# Tuning a minibinder for a DUF2147 domain-containing protein

How does a binder grip a surface made mostly of polar loops? This site on a DUF2147 domain-containing protein from Bacteroidota mixes acidic and basic side chains with exposed backbone, all of which interact readily with water. A binder has to make up for the water it displaces. Every structure and outcome here is computed, and would take an experiment to confirm.

Target sequence: MKKAFFTLILTTVGICGAYAQIYVEGVKIGPDNTGQYIELDPQFRTDGRCTFKVDYGQSNPKEDHVTDENGKRFDFRSLVDGLNTFYAEGWEVAQITVVESGRRYLLKRRF

Starting 93-residue minibinder: MNEEILKEYEEATKDIPELKENDLDEFFQVIELDGIKLSQSTYLEGDNYMIKFFLKKDGKVIAKRATVPKSEATKEERFKIILELAKEALEEQ

A model of the two together, with the target as the first chain:
Amino acid sequence: MKKAFFTLILTTVGICGAYAQIYVEGVKIGPDNTGQYIELDPQFRTDGRCTFKVDYGQSNPKEDHVTDENGKRFDFRSLVDGLNTFYAEGWEVAQITVVESGRRYLLKRRF
Amino acid sequence: MNEEILKEYEEATKDIPELKENDLDEFFQVIELDGIKLSQSTYLEGDNYMIKFFLKKDGKVIAKRATVPKSEATKEERFKIILELAKEALEEQ
Repeated sequence: MKKAFFTLILTTVGICGAYAQIYVEGVKIGPDNTGQYIELDPQFRTDGRCTFKVDYGQSNPKEDHVTDENGKRFDFRSLVDGLNTFYAEGWEVAQITVVESGRRYLLKRRF
Repeated sequence: MNEEILKEYEEATKDIPELKENDLDEFFQVIELDGIKLSQSTYLEGDNYMIKFFLKKDGKVIAKRATVPKSEATKEERFKIILELAKEALEEQ
């Protein structure tokens, strides 16, 4: 039983070895093109799903939607689903700022 | 090669739908021609259509965008804008 369970864990970890990837306007973001901070601006749908605008320091501020690799806007199941996805990619909430349109989330890179 | 790709793209994507007037509705389409991914995205944001085109080849992404007042654009005009963005992206690669 222990050997079978250990084997399944190793197989599962191997399959899940690719991290969730974050794209902005179809461009993958990561250590090569982000600094220590990014800012998220959530956009809410009526059913509670959300998309994000992000400022990662990109040269064109209007290129700011979180998307899949093909440029389709990414719908997270909720704000927290989105924050947890960013946390898994190495980002933690450092500050929340209240603005006229809602809340902005400043994230700091953990690694 | 660019004129051939553009003509094939136009033919494959010419039947675009009307968009619903809500912030959740996005027309999105991706096709691949000759190893190049060509994506189009249109959605409403406030009183404007946000129109985007993405060309992806060999891991590189070229993005083109336009903003047009919704009071000024039919779906035919929006499609013409998409084709102009596609042409610009193909010329840039």

The binder presents four strands and a loop to the site. Each candidate adds substitutions to the running best, which at first is the starting design.

## Candidate 1

Is E26Q+F28T better, worse or the same as the running best for binding? It is predicted to be far worse.

Binder E26 forms a salt bridge with target R73, while binder F28 lies against target N70, G71 and K72. The substitutions remove a charge and a broad aromatic face, and the candidate cannot be placed reliably. Either loss could contribute.

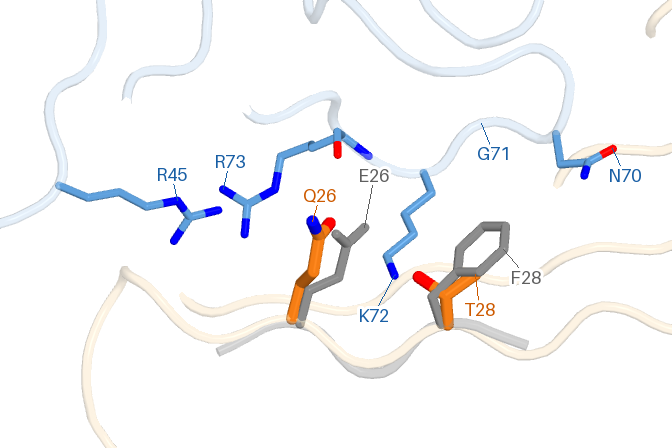
E26Q+F28T is overlaid on the earlier pose, with old side chains gray, new ones orange, and target R45 and N70 to R73 blue. Throughout, dashed lines are the polar contacts of just the one model drawn; the discussion ignores those that don't recur across predictions.

## Candidate 2

Does E26K+R65Q disrupt association with the target? Yes, predicted association is severely disrupted.

Lysine puts a positive charge where binder E26 pairs with target R73. Glutamine cannot reproduce the salt bridges from binder R65 to target E25 and E63. No dependable pose emerges, so charge mismatch is only an inference.

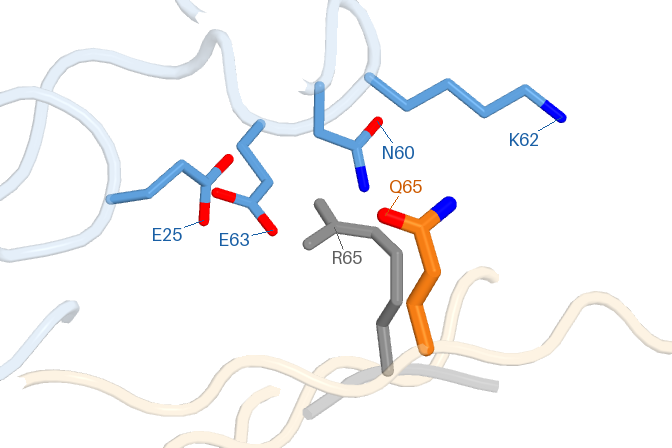
R65Q is shown with target E25, N60, K62 and E63.

## Candidate 3

If D25G+K52G were the only difference from the running best, would binding stay the same? No, it is expected to fall sharply.

Binder D25 only grazes target R73, but binder K52 forms a salt bridge with target E25. Glycine removes that pairing and may also loosen the binder's third strand. The candidate's position on the target is uncertain.

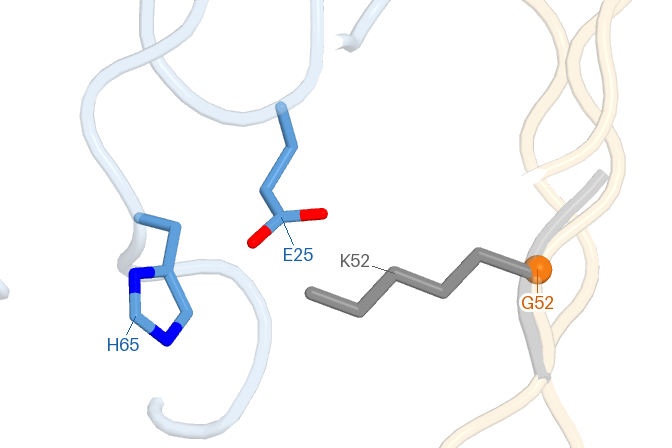
K52G is overlaid on the earlier pose beside target E25 and H65.

## Candidate 4

What is the impact of V30H+K37S on binding strength? Predicted strength decreases.

Histidine rests against target N70 more fully than binder V30 does. Serine, however, gives up binder K37's salt bridge to target E69 and its hydrogen bond to target N70. Elsewhere, binder E26 loses its salt bridge to target R73, and binder R65 its packing against target E63. The added contact apparently cannot cover these losses.

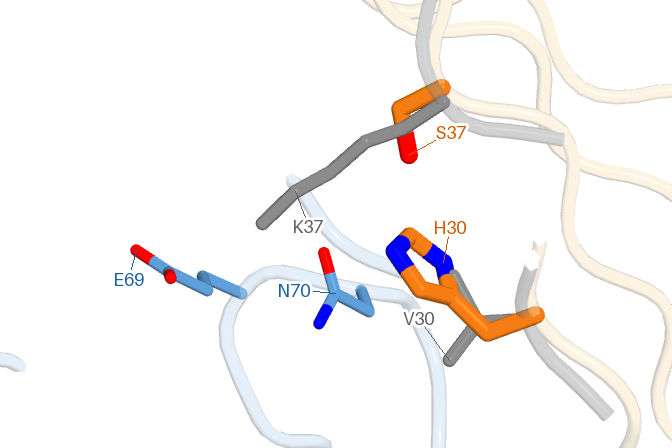
V30H+K37S is shown with target E69 and N70.

## Candidate 5

Is E26L+R65L better, worse or the same as the running best? Its computed binding is far worse.

Leucines replace the binder's charged partners for target R73, E25 and E63, and no trustworthy pose results. Losing attraction in separate parts of the site may be too costly, but the effect of each leucine cannot be separated.

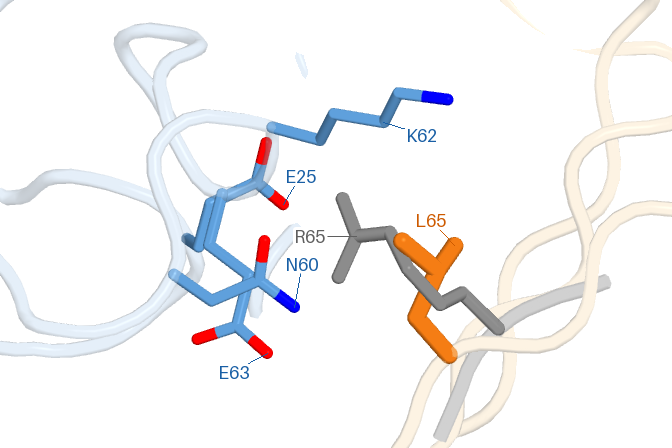
R65L is shown with target E25, N60, K62 and E63.

## Candidate 6

Does K37R+K52Y disrupt association? Yes, modelled association is greatly weakened.

Arginine keeps the charge that binder K37 offers target E69, though with a different shape. Tyrosine removes the charge that binder K52 offers target E25. The candidate has no reliable placement, and together with candidate 3 it suggests, without proving, that K52 matters.

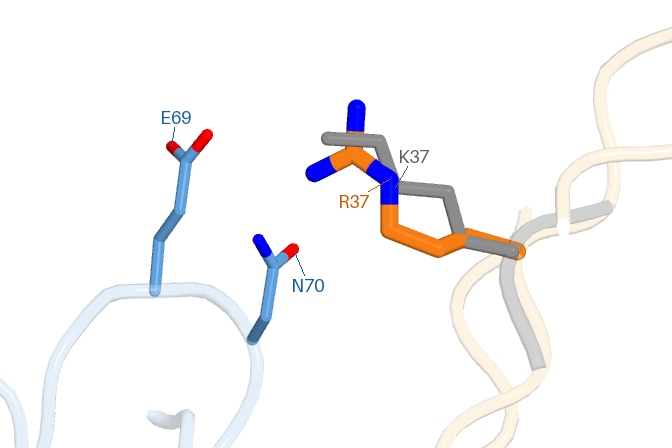
K37R is overlaid on the earlier pose near target E69 and N70.

## Candidate 7

With E26Q+K37M+R65Y as the only difference, would binding stay the same? No, it is predicted to decrease.

Each position gives up ionic pairing but stays in contact. Binder Q26 lies against target R73 and hydrogen-bonds to its backbone, binder M37 meets target N70, and binder Y65 rests on target E25 and E63. These neutral contacts seem to compensate only partly. Since a pose survives with E26Q here, F28T becomes the stronger suspect in candidate 1.

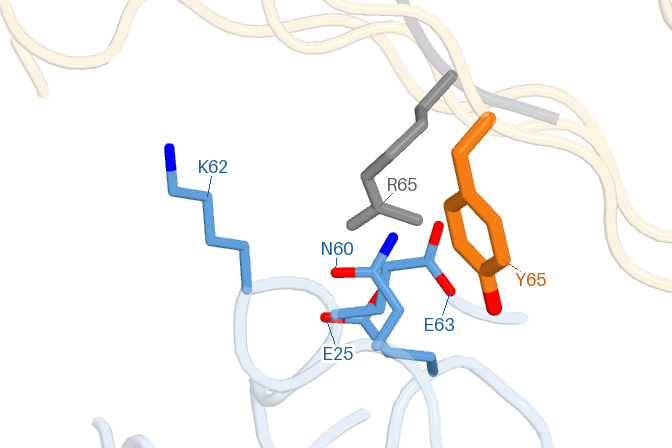
R65Y is shown with target E25, N60, K62 and E63.

## Candidate 8

How does V30Q+Y43T+F54Q affect binding strength? Computed strength drops steeply.

Binder V30 only skims target N70, whereas binder Y43 lies against target R73 and binder F54 covers target E25 and G71. Flat rings suit an arginine side chain or the open backbone at a glycine. The polar replacements probably lose that fit, although no credible pose is available to check.

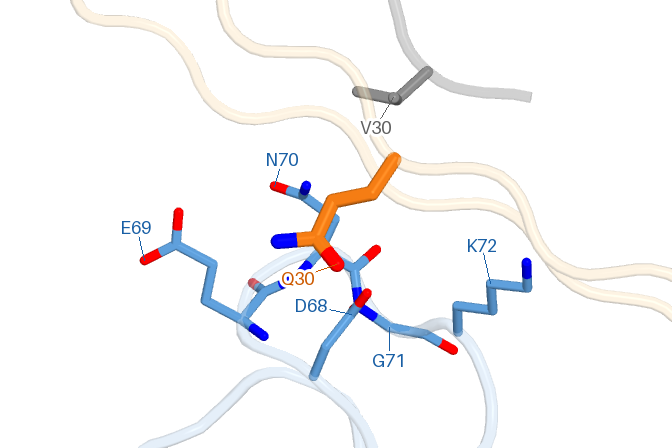
V30Q is overlaid on the earlier pose beside target D68 to K72.

## Candidate 9

Is K37T+K56R better, worse or the same as the running best? Predicted binding is about the same.

Threonine loses binder K37's bonds to target E69 and N70. Binder R56 keeps the hydrogen bond to target E69's backbone, packs against that residue and also bonds to target G26's backbone. Binder K52 gains packing with target E25, while binder V61 leaves target V27. Gains and losses seem to cancel, and the starting design remains the running best.

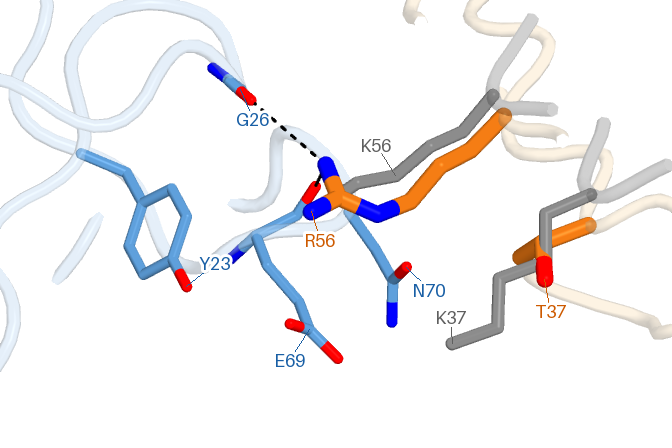
K37T+K56R is shown with target Y23, G26, E69 and N70.

## Candidate 10

Does E26K+E45A disrupt association? Yes, severe disruption is predicted.

Binder E26 and E45 pair with target R73 and K53, respectively. Reversing one charge and deleting the other plausibly spoils the match to these basic residues, and the candidate finds no convincing position.

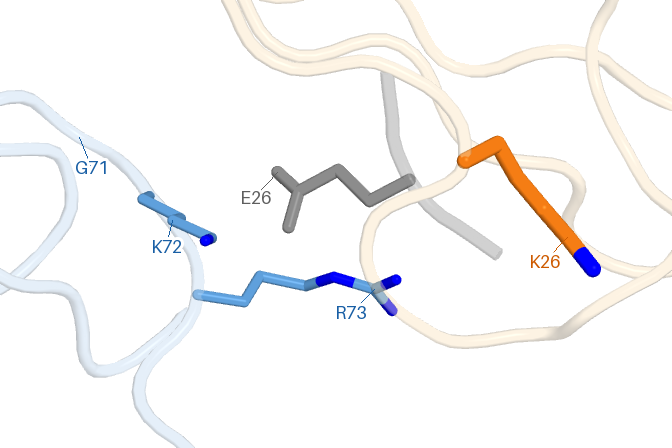
E26K is overlaid on the earlier pose near target G71, K72 and R73.

## Candidate 11

If only L24M+Y43K were introduced, would binding stay the same? No, it is expected to decrease greatly.

Binder L24 meets target R45 through packing and a backbone hydrogen bond, both of which methionine could in principle keep. Lysine replaces binder Y43's ring with a positive charge beside target R73. That looks the likelier problem, but the pose is too uncertain to tell.

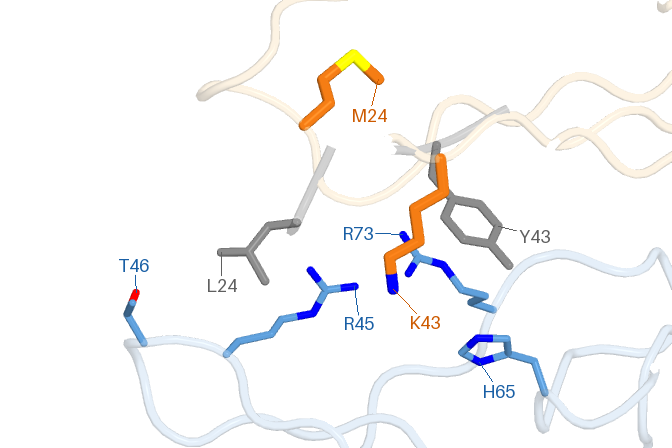
L24M+Y43K is overlaid on the earlier pose with target R45, T46, H65 and R73.

## Candidate 12

What does F28E+K37E do to binding strength? Modelled strength falls sharply.

Glutamates replace both the binder ring covering target N70 to K72 and the binder lysine paired with target E69. Lost packing and repulsion from E69 are reasonable explanations, with no dependable pose to confirm them.

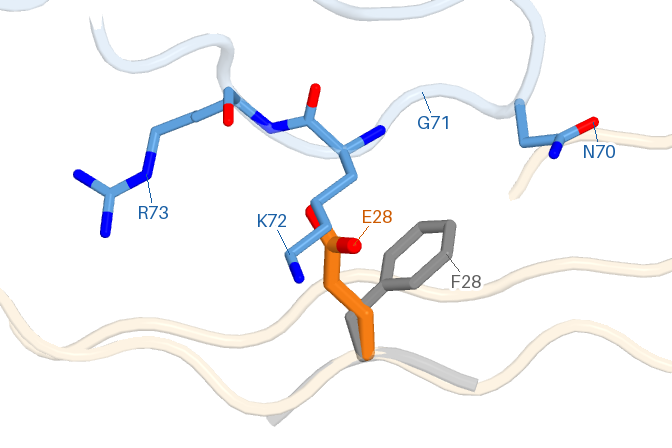
F28E is overlaid on the earlier pose beside target N70 to R73.

## Candidate 13

Is L24R+A63V better, worse or the same as the running best? It is predicted to bind better.

Binder A63 has no lasting target contact, but valine reaches target E63, against which binder R65 stops packing. Valine also suits a strand well. Binder R24 loses leucine's contacts with target R45 and forms no steady replacements, so valine looks the more likely contributor, though it is not tested alone. Both substitutions carry forward.

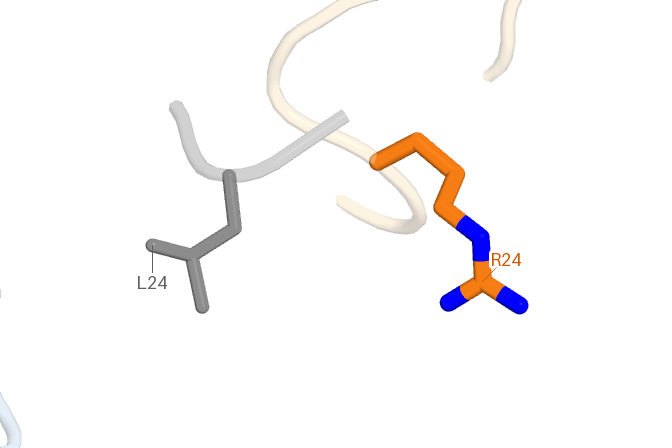
L24R is shown with the old binder overlaid on the new pose and no target residue near enough to draw.

## Candidate 14

Does V30I+K56R+R65K disrupt association? Yes, computed association is much weaker.

Binder I30 keeps valine's contact with target N70 and adds a backbone hydrogen bond to target T7. Binder R56 retains the bonds that K56 now makes to the backbone of target G26 and E69. Binder position 65 trades packing against target K62 for packing and a salt bridge with target E63.

The pose shifts, however. Although binder R24 gains a backbone hydrogen bond to target R73, binder F28, V61 and V63 lose packing with target G71, V27 and E63, respectively. Conservative substitutions may thus cost fit elsewhere.

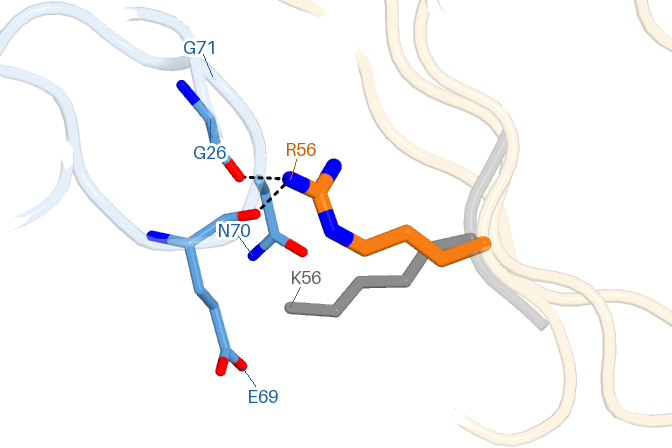
K56R is shown with target G26, E69, N70 and G71, with the old binder overlaid on the new pose.

## Candidate 15

With S41N+F54Y+R65L as the only difference, would binding stay the same? No, it is predicted to increase.

Binder S41 has no steady partner, whereas the longer asparagine hydrogen-bonds to target G71's backbone. Binder Y54 preserves the ring's packing against target E25 and G71 and adds a hydrogen bond to E25. Binder L65 keeps contact with target K62 and also meets target E63.

As the pose shifts, binder K52 gains packing with target E25, binder E26 loses packing and a backbone bond with target R73, and binder K37 loses its salt bridge to target E69. The gains apparently prevail, and all three substitutions carry forward. R65L also appears in candidate 5, so it cannot be judged apart from its companions.

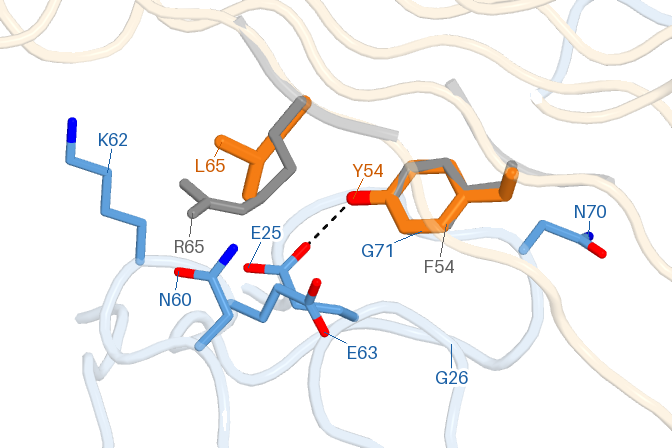
F54Y+R65L is shown with target residues including E25, K62, E63 and G71, with the old binder overlaid on the new pose.

## Candidate 16

What is the impact of D23E+R24D on binding strength? Predicted strength increases.

In the running best, binder R24 now lies against target R45 and T51, close to the like charges of target R45 and R73. Aspartate instead packs against and hydrogen-bonds with target R45 and T46. Binder E26 gains a salt bridge to target R45, while binder L65 loses contact with target E63.

Binder position 23 only brushes the target before and after, so relief of repulsion and new bonds at position 24 are the plausible, though unisolated, explanation. Both substitutions carry forward.

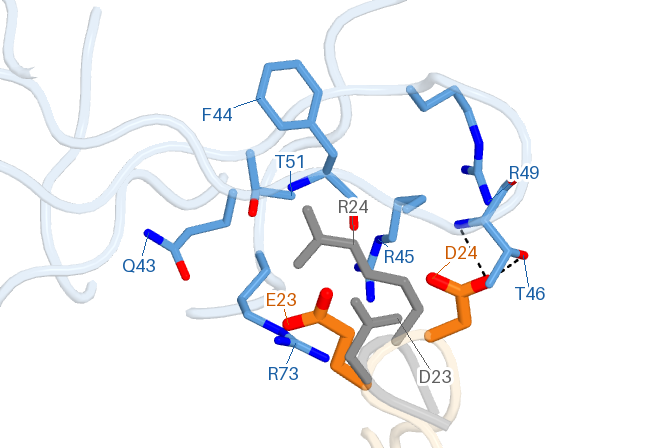
D23E+R24D is shown with target residues including R45, T46, T51 and R73.

## Candidate 17

Is F28L+K37H+E45P better, worse or the same as the running best? Its predicted binding is far worse.

Leucine removes binder F28's flat face from target N70 to K72. Histidine is shorter and usually uncharged, unlike binder K37, which again pairs with target E69 in the running best. Proline removes binder E45's salt bridge to target K53 and may distort the strand. Without a reliable pose, the blame cannot be divided.

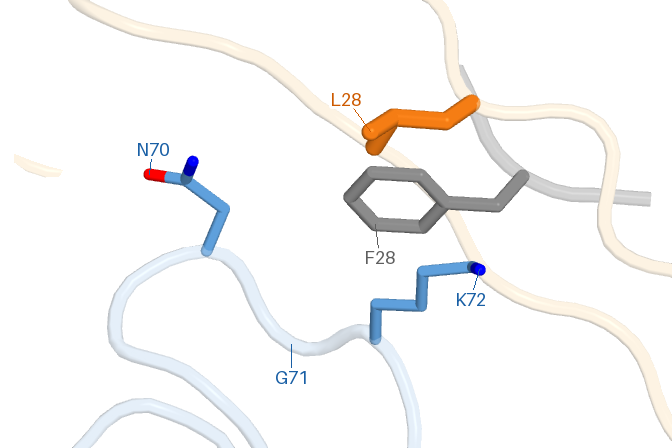
F28L is overlaid on the earlier pose beside target N70, G71 and K72.

## The resulting design

Candidate 16 is the overall best. It differs from the start by D23E+L24D+S41N+F54Y+A63V+R65L and is predicted to bind far better, with a confidently modelled interface.

Final sequence: MNEEILKEYEEATKDIPELKENEDDEFFQVIELDGIKLSQNTYLEGDNYMIKFYLKKDGKVIVKLATVPKSEATKEERFKIILELAKEALEEQ

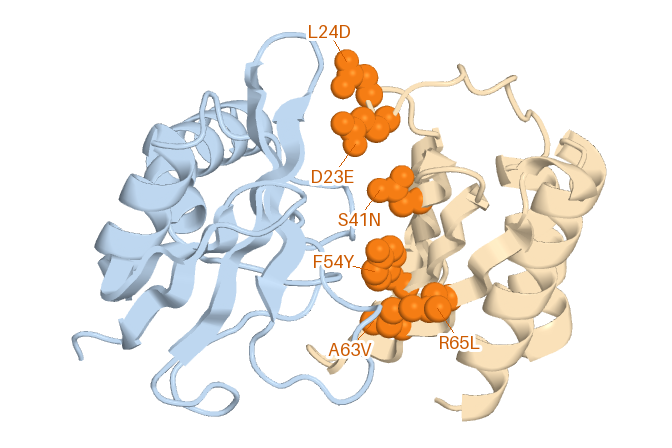
The final complex shows the target in pale blue, the binder in pale orange, and side chains that differ from the start as orange spheres.

## What this target wants from a binder

The predictions favor aromatic packing surrounded by well-matched polar groups. Binder F28 covers target N70 to K72, binder Y43 meets target R73, and binder Y54 both packs against and hydrogen-bonds to target E25 and G71. Binder S39, N41 and K56 bond to the backbone of target E69 to G71, while binder V30, V61, V63 and L65 add aliphatic packing.

Charges are favored where they complement the local surface: acidic binder residues at 24, 26 and 45 facing target R45, R73 and K53, and lysine at binder position 52 facing target E25. Binder K37 suits target E69, though threonine is tolerated alongside K56R, and binder position 65 need not be charged.

The predictions argue against removing the aromatic rings, neutralizing binder K52, or placing lysine at binder positions 26 or 43 near target R73. Because every candidate combines substitutions, these preferences are firmer as a pattern than for any single residue.